The chemical problem at this site is how to grip a surface that is largely polar. A threonine-rich strand lies beside helices carrying both positive and negative charges, with a few hydrophobic side chains among them. Water already satisfies exposed polar groups well, so a binder has to repay the cost of displacing it.

The target is a YbaB/EbfC family DNA-binding protein from Nocardiaceae, and the binder is a nanobody. All structures here are models, so read every effect on binding as a prediction rather than a measurement. Numbering runs sequentially along each chain and follows no antibody scheme.

Target sequence: MAVSFEDPGQAADQLANWAEDLQRKAQRYQGLHGRMAGLTVTETSDDNRVTVTVDNTGVPTDIRLAEQTRGMDPSAVAAELMSCLRKAQATLRREVTSMVQDTVGDDDAGAAIINQYAERFPNPEEAQEDSDKPKGPVDEDEYYRRDSWLQ

Starting nanobody: EVQLQASGGGLVQAGGSLRLSCAASGRTLNIYVTAWFRQAPGKEREFVTAIRWSDGSTSYTDSVKGRFTISRDNAKNTVYLEMNSLKPEDTAVYYCATSATVISPGNPGEEAYNYWGQGTQVTVSS

Structure prediction before any mutation:
Amino acid sequence: MAVSFEDPGQAADQLANWAEDLQRKAQRYQGLHGRMAGLTVTETSDDNRVTVTVDNTGVPTDIRLAEQTRGMDPSAVAAELMSCLRKAQATLRREVTSMVQDTVGDDDAGAAIINQYAERFPNPEEAQEDSDKPKGPVDEDEYYRRDSWLQ
Amino acid sequence: EVQLQASGGGLVQAGGSLRLSCAASGRTLNIYVTAWFRQAPGKEREFVTAIRWSDGSTSYTDSVKGRFTISRDNAKNTVYLEMNSLKPEDTAVYYCATSATVISPGNPGEEAYNYWGQGTQVTVSS
């Protein structure tokens, strides 16, 4: 290495390079934050009877029920709504992952954002992986009423 | 803002094939779903197909399922529509459109799309 920190001019150059790098990283993360803040996701259920819109935090901001829901049991409508909401949240997670990778690449801070969304919005398959038998009350209502949409 | 350029139209015999392209330029990081719509003479513009850029998920109107294939090239910011087994009723001006919000590719509404190309004419002779 031809550069030494004992030289005041070389030390000043190193500090300037670090400041420039920090500024470039800050600009990329500011751009990412703006894109994420504007992100909304709209998904429909498999039968197109329910439509859910979520904001960038996964909070539902709009729910629409098609005329076809008029003849459904309320519990079936509620189940389809929850399935659609989880679908929208899974899509949000996927879009955030793509956005982070495109904007900041494989940065540790970027990975932390991706993991935060993954923890909040697990895919149905990941939720099933965490099904280490919790010792909850074992009653037949819970056991036999497990909805396949969860799996 | 995003600009869309649709190309690849032309005259083709029934049973033939065409490939349409929709190239996006400008702020392409803000596009999430690209769709093709078409408008036949004397008819309302209708949804044909769409693709979501992030995961490649697609939707097709029933009349084109099995004959049309939408695809994307993220590196070129371009969406393609491969049209096979063309019929005279496929004759229309084909428009590409893109959404600046993440919508379902199955959303057929024109109001969900923010940016529109000029269109390319497809004519299928019998």
């Amino acid at each position: 290495m031809a550069v030494s920190f004992e030289d005041p001019g070389q030390a000043a150059d190193q500090l300037a390079n670090w400041a420039e790098d920090l500024q470039r990283k800050a600009q990329r993360y500011q751009g990412l934050h703006g894109r994420m803040a504007g992100l909304t996701v709209t998904e429909t259920s498999d039968d197109n009877r329910v439509t859910v819109t979520v904001d960038n935090t996964g909070v539902p901001t709009d729910i629409r029920l098609a005329e076809q829901t008029r003849g459904m049991d309320p519990s079936a409508v509620a189940a389809e709504l929850m399935s659609c909401l989880r679908k929208a949240q899974a899509t949000l997670r996927r879009e955030v992952t793509s956005m982070v990778q495109d904007t900041v690449g494989d940065d540790d801070a970027g990975a932390a954002i991706i993991n935060q969304y993954a923890e909040r919005f697990p895919n149905p398959e990941e939720a099933q992986e965490d099904s280490d038998k919790p010792k909850g009350p074992v009653d037949e209502d819970e056991y036999y009423r497990r909805d396949s949409w969860l799996q | 803002e995003v600009q869309l350029q649709a190309s690849g139209g032309g005259l083709v015999q029934a049973g033939g094939s065409l490939r349409l392209s929709c190239a996006a330029s400008g702020r392409t990081l803000n596009i999430y779903v690209t769709a093709w719509f078409r408008q036949a003479p004397g008819k309302e513009r209708e949804f044909v197909t769409a693709i979501r850029w992030s995961d490649g998920s697609t939707s097709y109107t029933d009349s084109v399922k099995g004959r049309f294939t939408i695809s994307r090239d993220n590196a070129k910011n371009t969406v393609y529509l491969e049209m096979n087994s063309l019929k005279p009723e496929d004759t229309a001006v084909y428009y590409c459109a893109t959404s600046a919000t993440v919508i379902s590719p199955g959303n057929p509404g024109e109001e969900a799309y923010n940016y529109w190309g000029q269109g390319t004419q497809v004519t299928v002779s019998s």

In the starting model, Val102 in CDR3 pairs its backbone with target Thr40 and Thr42, and binder Ser104 continues the pairing at Thr42. From CDR1, Tyr32 rests against target Leu39 and Met99. From CDR2, Ser54 hydrogen-bonds to target Glu95, while Arg52 and Asp55 form salt bridges with target Glu43 and Arg94, respectively. Each mutant is built on, and compared with, the best design so far, which I call the template.

L29I with T101Q scores above the starting template. Binder Leu29 reaches target Arg35 through a backbone hydrogen bond, and Ile29 keeps that bond while also packing against the arginine, whose long aliphatic stem can suit a hydrophobic neighbor. Binder position 101 only grazes target Thr40, as either threonine or glutamine. The added packing is a plausible explanation, but the two changes cannot be separated. Both are carried forward.

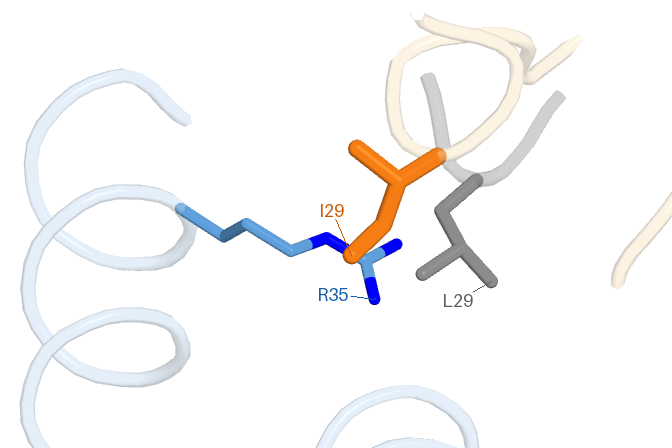
L29I beside target Arg35, with the old side chain in gray, the new one in orange and the target in blue. Here and below, any dashes link polar atoms that lie close in one sampled model; a bond that most other predictions lack is treated as absent in the text.

S54H, Q101S and S104Q together are disfavored by the calculation. In the template, Ser54 bonds to target Glu95, Gln101 brushes target Thr40, and Ser104 pairs with the backbone of target Thr42. The mutant has no reliable pose, so its contacts are unknown. Larger residues may fit poorly where the serines sit, and the template stays as it is.

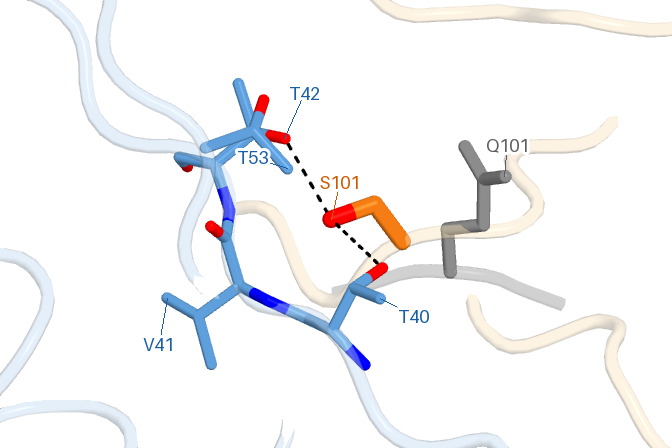
Q101S with target Thr40, Val41, Thr42 and Thr53.

Combining Y32Q and S54D makes the nanobody far less likely to bind, by the model. It removes the aromatic ring that lies on target Leu39, and it replaces the hydroxyl bonded to target Glu95 with a carboxylate. No dependable complex emerges, but lost hydrophobic contact and repulsion between acids are both reasonable suspects. Neither change is kept.

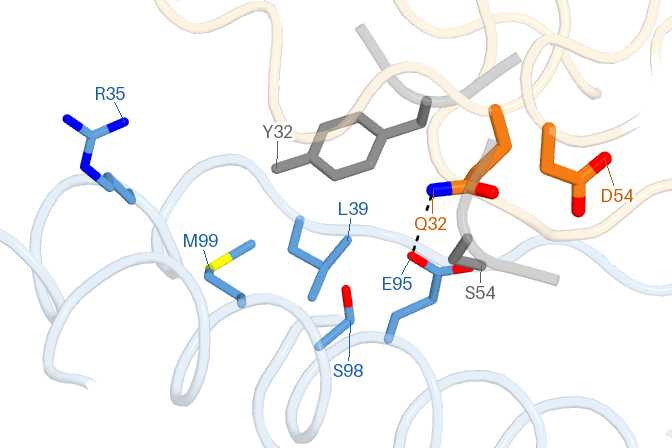
Y32Q and S54D among target Arg35, Leu39, Glu95, Ser98 and Met99.

I29S plus V102G is expected to reduce affinity sharply. Binder Ile29 leans on target Arg35, and Val102 sits against target Val41 and Glu95 while its backbone bonds to Thr42. The mutant cannot be placed with confidence. Both changes strip away nonpolar surface, and glycine may also loosen a stretch of CDR3 that has to lie along the target strand. The template keeps both residues.

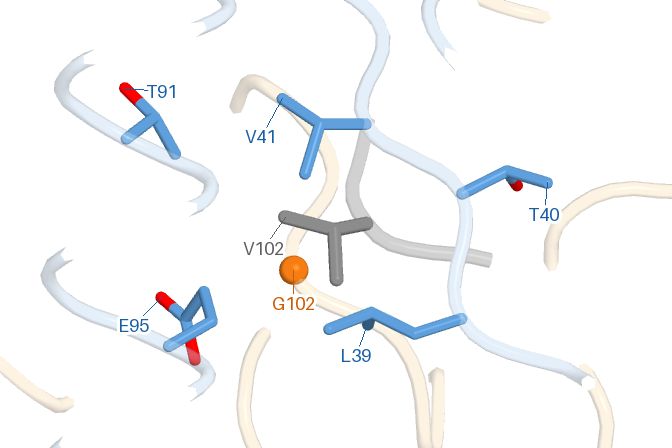
V102G near target Leu39, Thr40, Val41, Thr91 and Glu95.

The mutant carrying V102I and S104V scores far below the template and is dropped. Both original residues make backbone bonds to target Thr42, and the model finds no convincing arrangement for their replacements. Isoleucine and valine are both good strand formers, so strand propensity alone seems insufficient. The extra bulk may be hard to accommodate at one position or both.

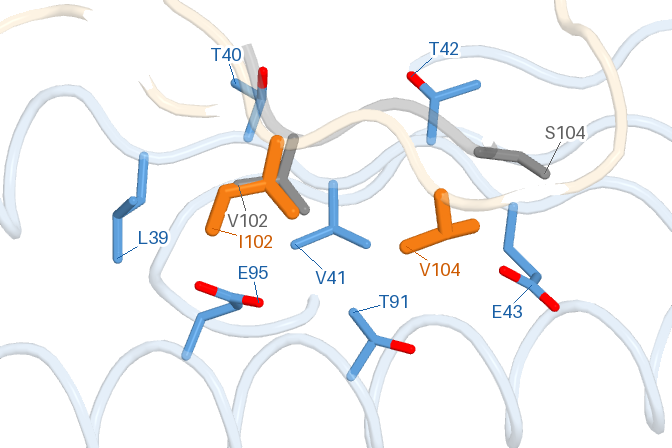
V102I and S104V along target Leu39 through Glu43, with Thr91 and Glu95.

D55S with S104E is strongly disfavored by the calculation. Serine cannot reproduce the salt bridge from binder Asp55 to target Arg94. Glutamate at 104, if the backbone stayed paired with target Thr42, would bring a negative charge near target Glu43. Either could hurt, though there is no trustworthy mutant structure to check, and the template stands.

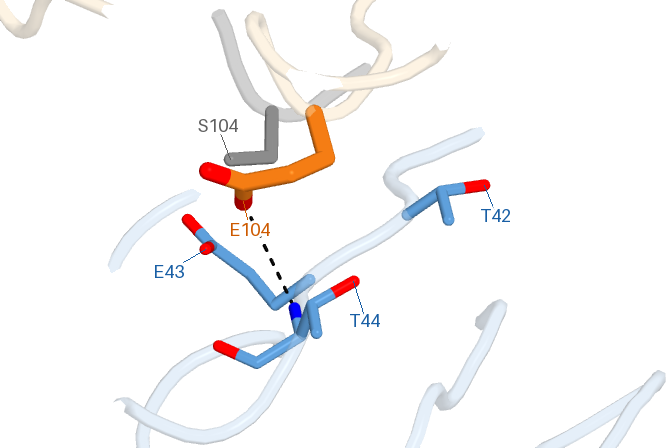
S104E opposite target Thr42, Glu43 and Thr44.

N30T and S54G give a mutant that is less likely to bind, by the model. Binder Asn30 has only a glancing contact with target Arg35, whereas Ser54 has its hydrogen bond to target Glu95. Losing that hydroxyl is an appealing explanation, but the pose is uncertain and the change at 30 could contribute. Both are left behind.

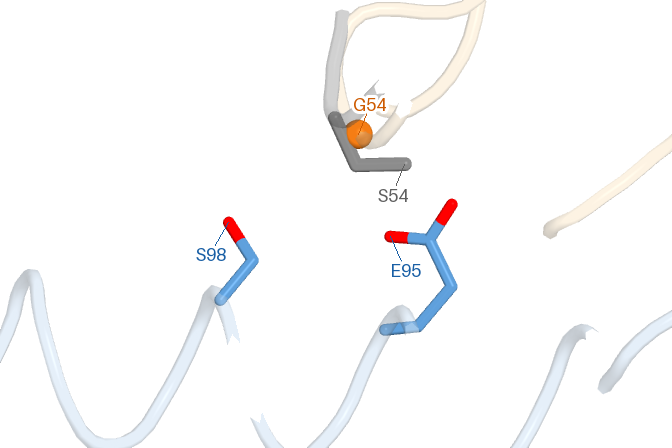
S54G, laid onto the template's pose, near target Glu95 and Ser98.

N107I, on its own, is expected to enhance affinity greatly. Binder Asn107 has no persistent contact with the target, while Ile107 settles against target Thr42 and Thr44. Residues two apart on a strand point to the same side, and each threonine has a methyl group, so this polar-looking stretch can offer a small hydrophobic patch. Isoleucine probably covers it at a lower desolvation cost than an amide would pay. The predicted gain belongs to this single change, which joins the template.

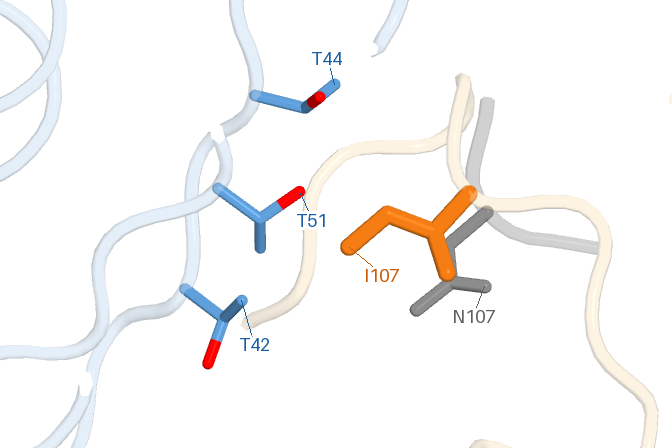
N107I with target Thr42, Thr44 and Thr51.

D55V paired with S104T scores far below this new template. Binder Asp55 bridges to target Arg94, and Ser104 now lies against target Glu43 as well as bonding to Thr42. Valine removes the charge, while threonine keeps a hydroxyl but adds a branch next to the paired backbone. With no settled pose, the cause remains open, and neither change is retained.

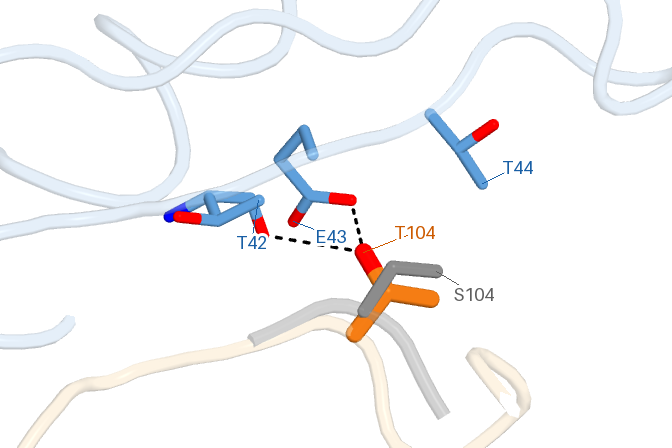
S104T beside target Thr42, Glu43 and Thr44.

S104I alone is heavily disfavored by the calculation. Serine's backbone bond to target Thr42 and its fit against Glu43 give way to a complex the model cannot resolve. This shows that a change at binder position 104 is enough to cause a large predicted loss. My inference is that a bulky, branched group interferes with the close approach of the two backbones. Serine stays.

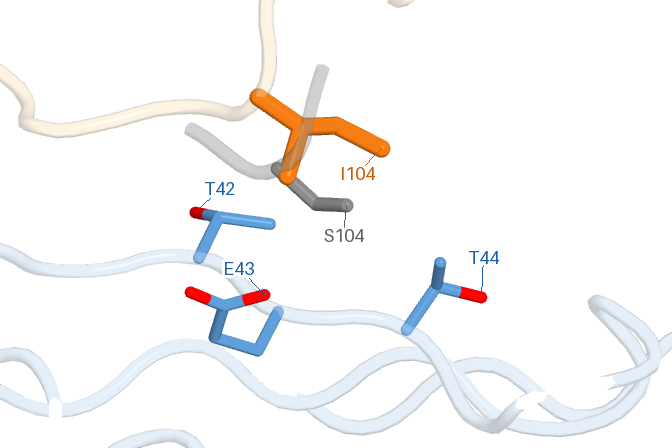
S104I facing target Thr42, Glu43 and Thr44.

With Q101Y and I103V, binding is much less likely, by the model. In the current template, Gln101 hydrogen-bonds to both the backbone and the side chain of target Thr40, while Ile103 makes only light contact with target Thr42. A rigid phenol would struggle to mimic a flexible amide that can both donate and accept bonds. Still, the mutant's placement is unreliable and the valine cannot be cleared, so both are discarded.

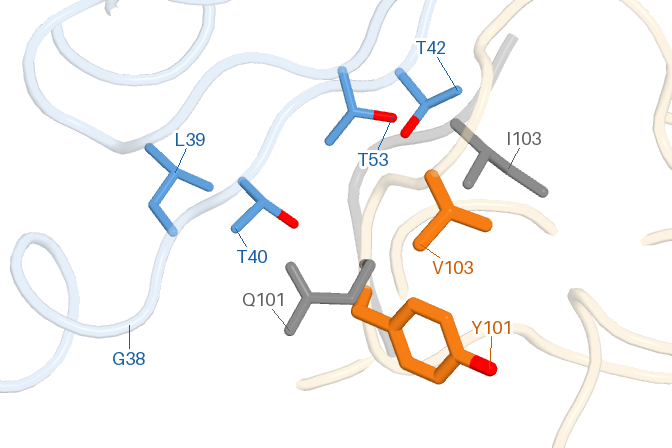
Q101Y and I103V, laid onto the template's pose, with target Gly38, Leu39, Thr40, Thr42 and Thr53.

A100G, G106Y and A112Y as a group are favored by the calculation. Binder position 100 has no lasting target contact before or after. Tyr106 keeps the backbone hydrogen bond to target Asn48 that glycine makes, and Tyr112 just reaches target Thr42 and Arg64, where alanine has no steady partner. Meanwhile, the salt bridge from binder Asp55 to target Arg94 disappears, which suggests that it is dispensable. These contacts do not really explain the gain. All three changes enter the template.

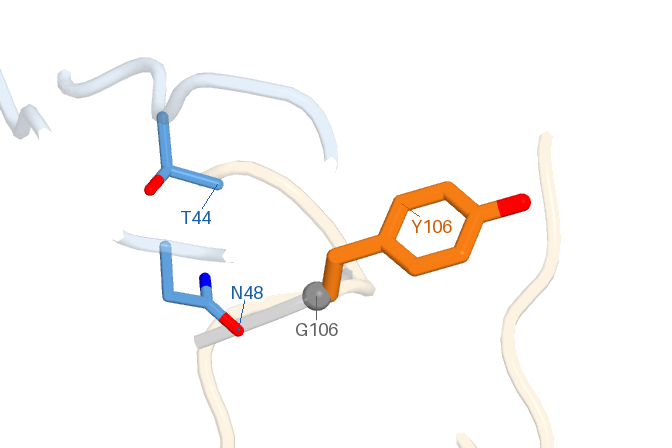
G106Y near target Thr44 and Asn48.

S104N is expected to reduce affinity. Like serine, binder Asn104 pairs with the backbone of target Thr42 and lies against Glu43, and it adds a hydrogen bond to Glu43 and packing on target Thr44. The contacts alone would suggest an improvement. Perhaps fitting and desolvating the larger amide costs more than those interactions return. The template keeps serine.

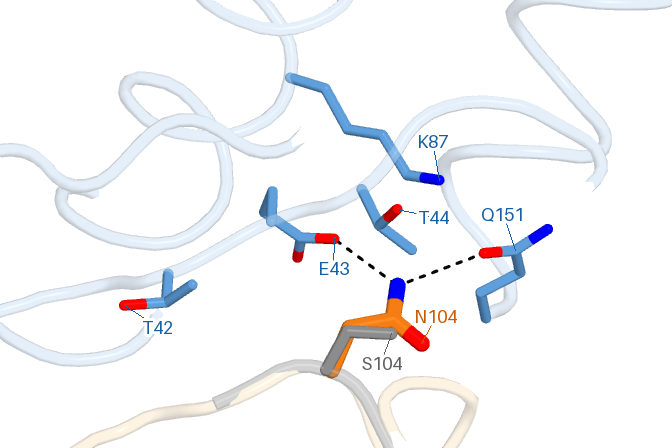
S104N with target Thr42, Glu43, Thr44, Lys87 and Gln151.

S104P scores far below the template. Proline still touches target Glu43, but the backbone bond to target Thr42 is gone, consistent with proline having no amide hydrogen to donate. Elsewhere, binder Gln101 gains a bond to target Thr42, while Tyr32 loses its contact with target Met99 and Tyr106 loses its bond to target Asn48. Disrupting the strand pairing appears to shift the wider interface, and the change is rejected.

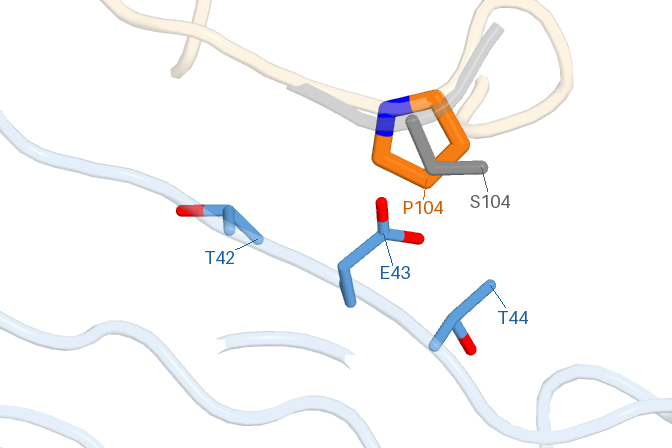
S104P alongside target Thr42, Glu43 and Thr44.

R52L with G109N is more likely to bind than the template, by the model. Binder Arg52 has a salt bridge to target Glu43, but it also sits close to the like charge of target Arg94. Leu52 gives up both and merely skims target Glu95. Binder position 109 makes no steady contact in either form. Elsewhere, Gln101 gains a bond to the backbone of target Gly38 and packing on Thr40, and Ile107 extends onto target Glu43. Relieving the repulsion may let CDR3 seat more closely, though an effect of Asn109 on the loop is also possible. Both changes are carried forward.

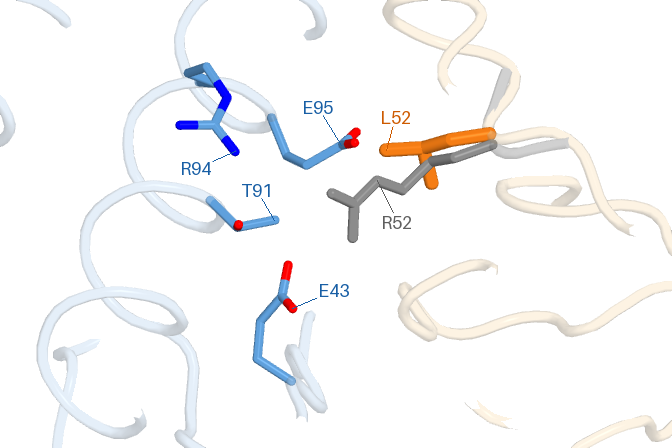
R52L among target Glu43, Thr91, Arg94 and Glu95.

S104P together with I107L is strongly disfavored by the calculation. In the template, Ser104 pairs with target Thr42, and Ile107 spans target Thr42, Glu43 and Thr44. The mutant yields no credible pose. Proline alone causes a large predicted loss in the previous template, so this says little about whether leucine could serve at 107. Neither change is adopted.

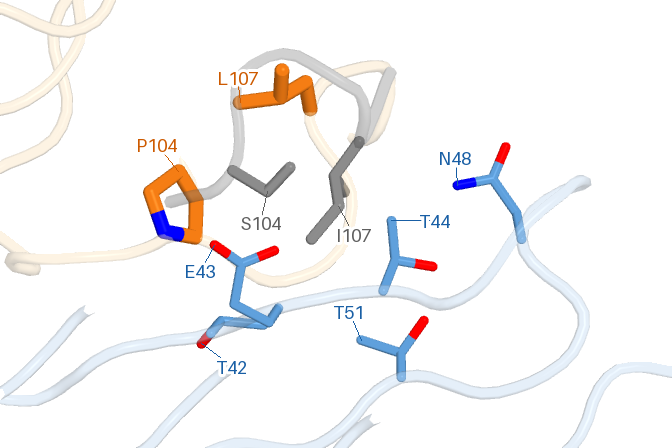
I107L and S104P, laid onto the template's pose, with target Thr42, Glu43, Thr44, Asn48 and Thr51.

The best design overall carries L29I, R52L, A100G, T101Q, G106Y, N107I, G109N and A112Y. It scores far above the starting nanobody, and its interface is predicted with confidence.

Final nanobody: EVQLQASGGGLVQAGGSLRLSCAASGRTINIYVTAWFRQAPGKEREFVTAILWSDGSTSYTDSVKGRFTISRDNAKNTVYLEMNSLKPEDTAVYYCATSGQVISPYIPNEEYYNYWGQGTQVTVSS

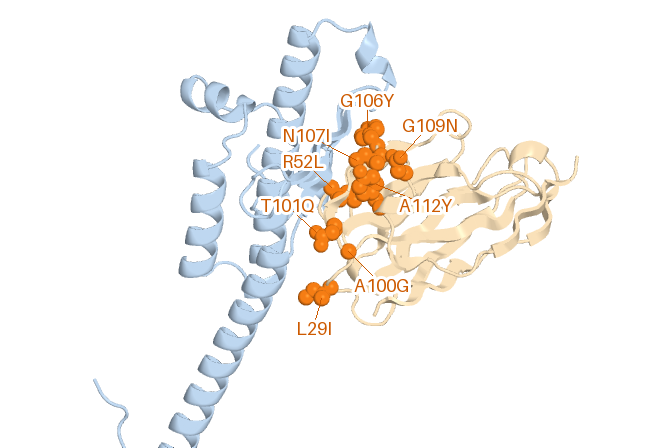
The final complex, with the target in pale blue, the binder in pale orange and the side chains that differ from the start as orange spheres.

What the predictions favor against this target is a CDR3 that pairs backbone to backbone with target Thr40 and Thr42, using side chains that fit closely around that pairing. On the binder, that means a compact valine at 102 against target Val41 and Glu95, a small serine at 104, and a glutamine at 101 whose amide can reach target Gly38 and Thr40. The clearest single gain comes from a hydrophobic isoleucine at 107, lying over target Thr42 through Thr44.

Around that core, the favored designs have Ile29 on target Arg35, an aromatic Tyr32 on target Leu39 and Met99, and a small hydroxyl at 54 for target Glu95. Binder Tyr106 adds a backbone bond to target Asn48, and Tyr112 rests on target Thr42. Apart from 104 and 107, these preferences come from combined changes and are less certain. Neither starting salt bridge appears essential.

The predictions argue most firmly against proline or a larger residue at binder position 104, even one that adds contacts. More tentatively, they discourage trimming the hydrophobic side chains at 29, 32 and 102, or placing an acid next to target Glu43 or Glu95.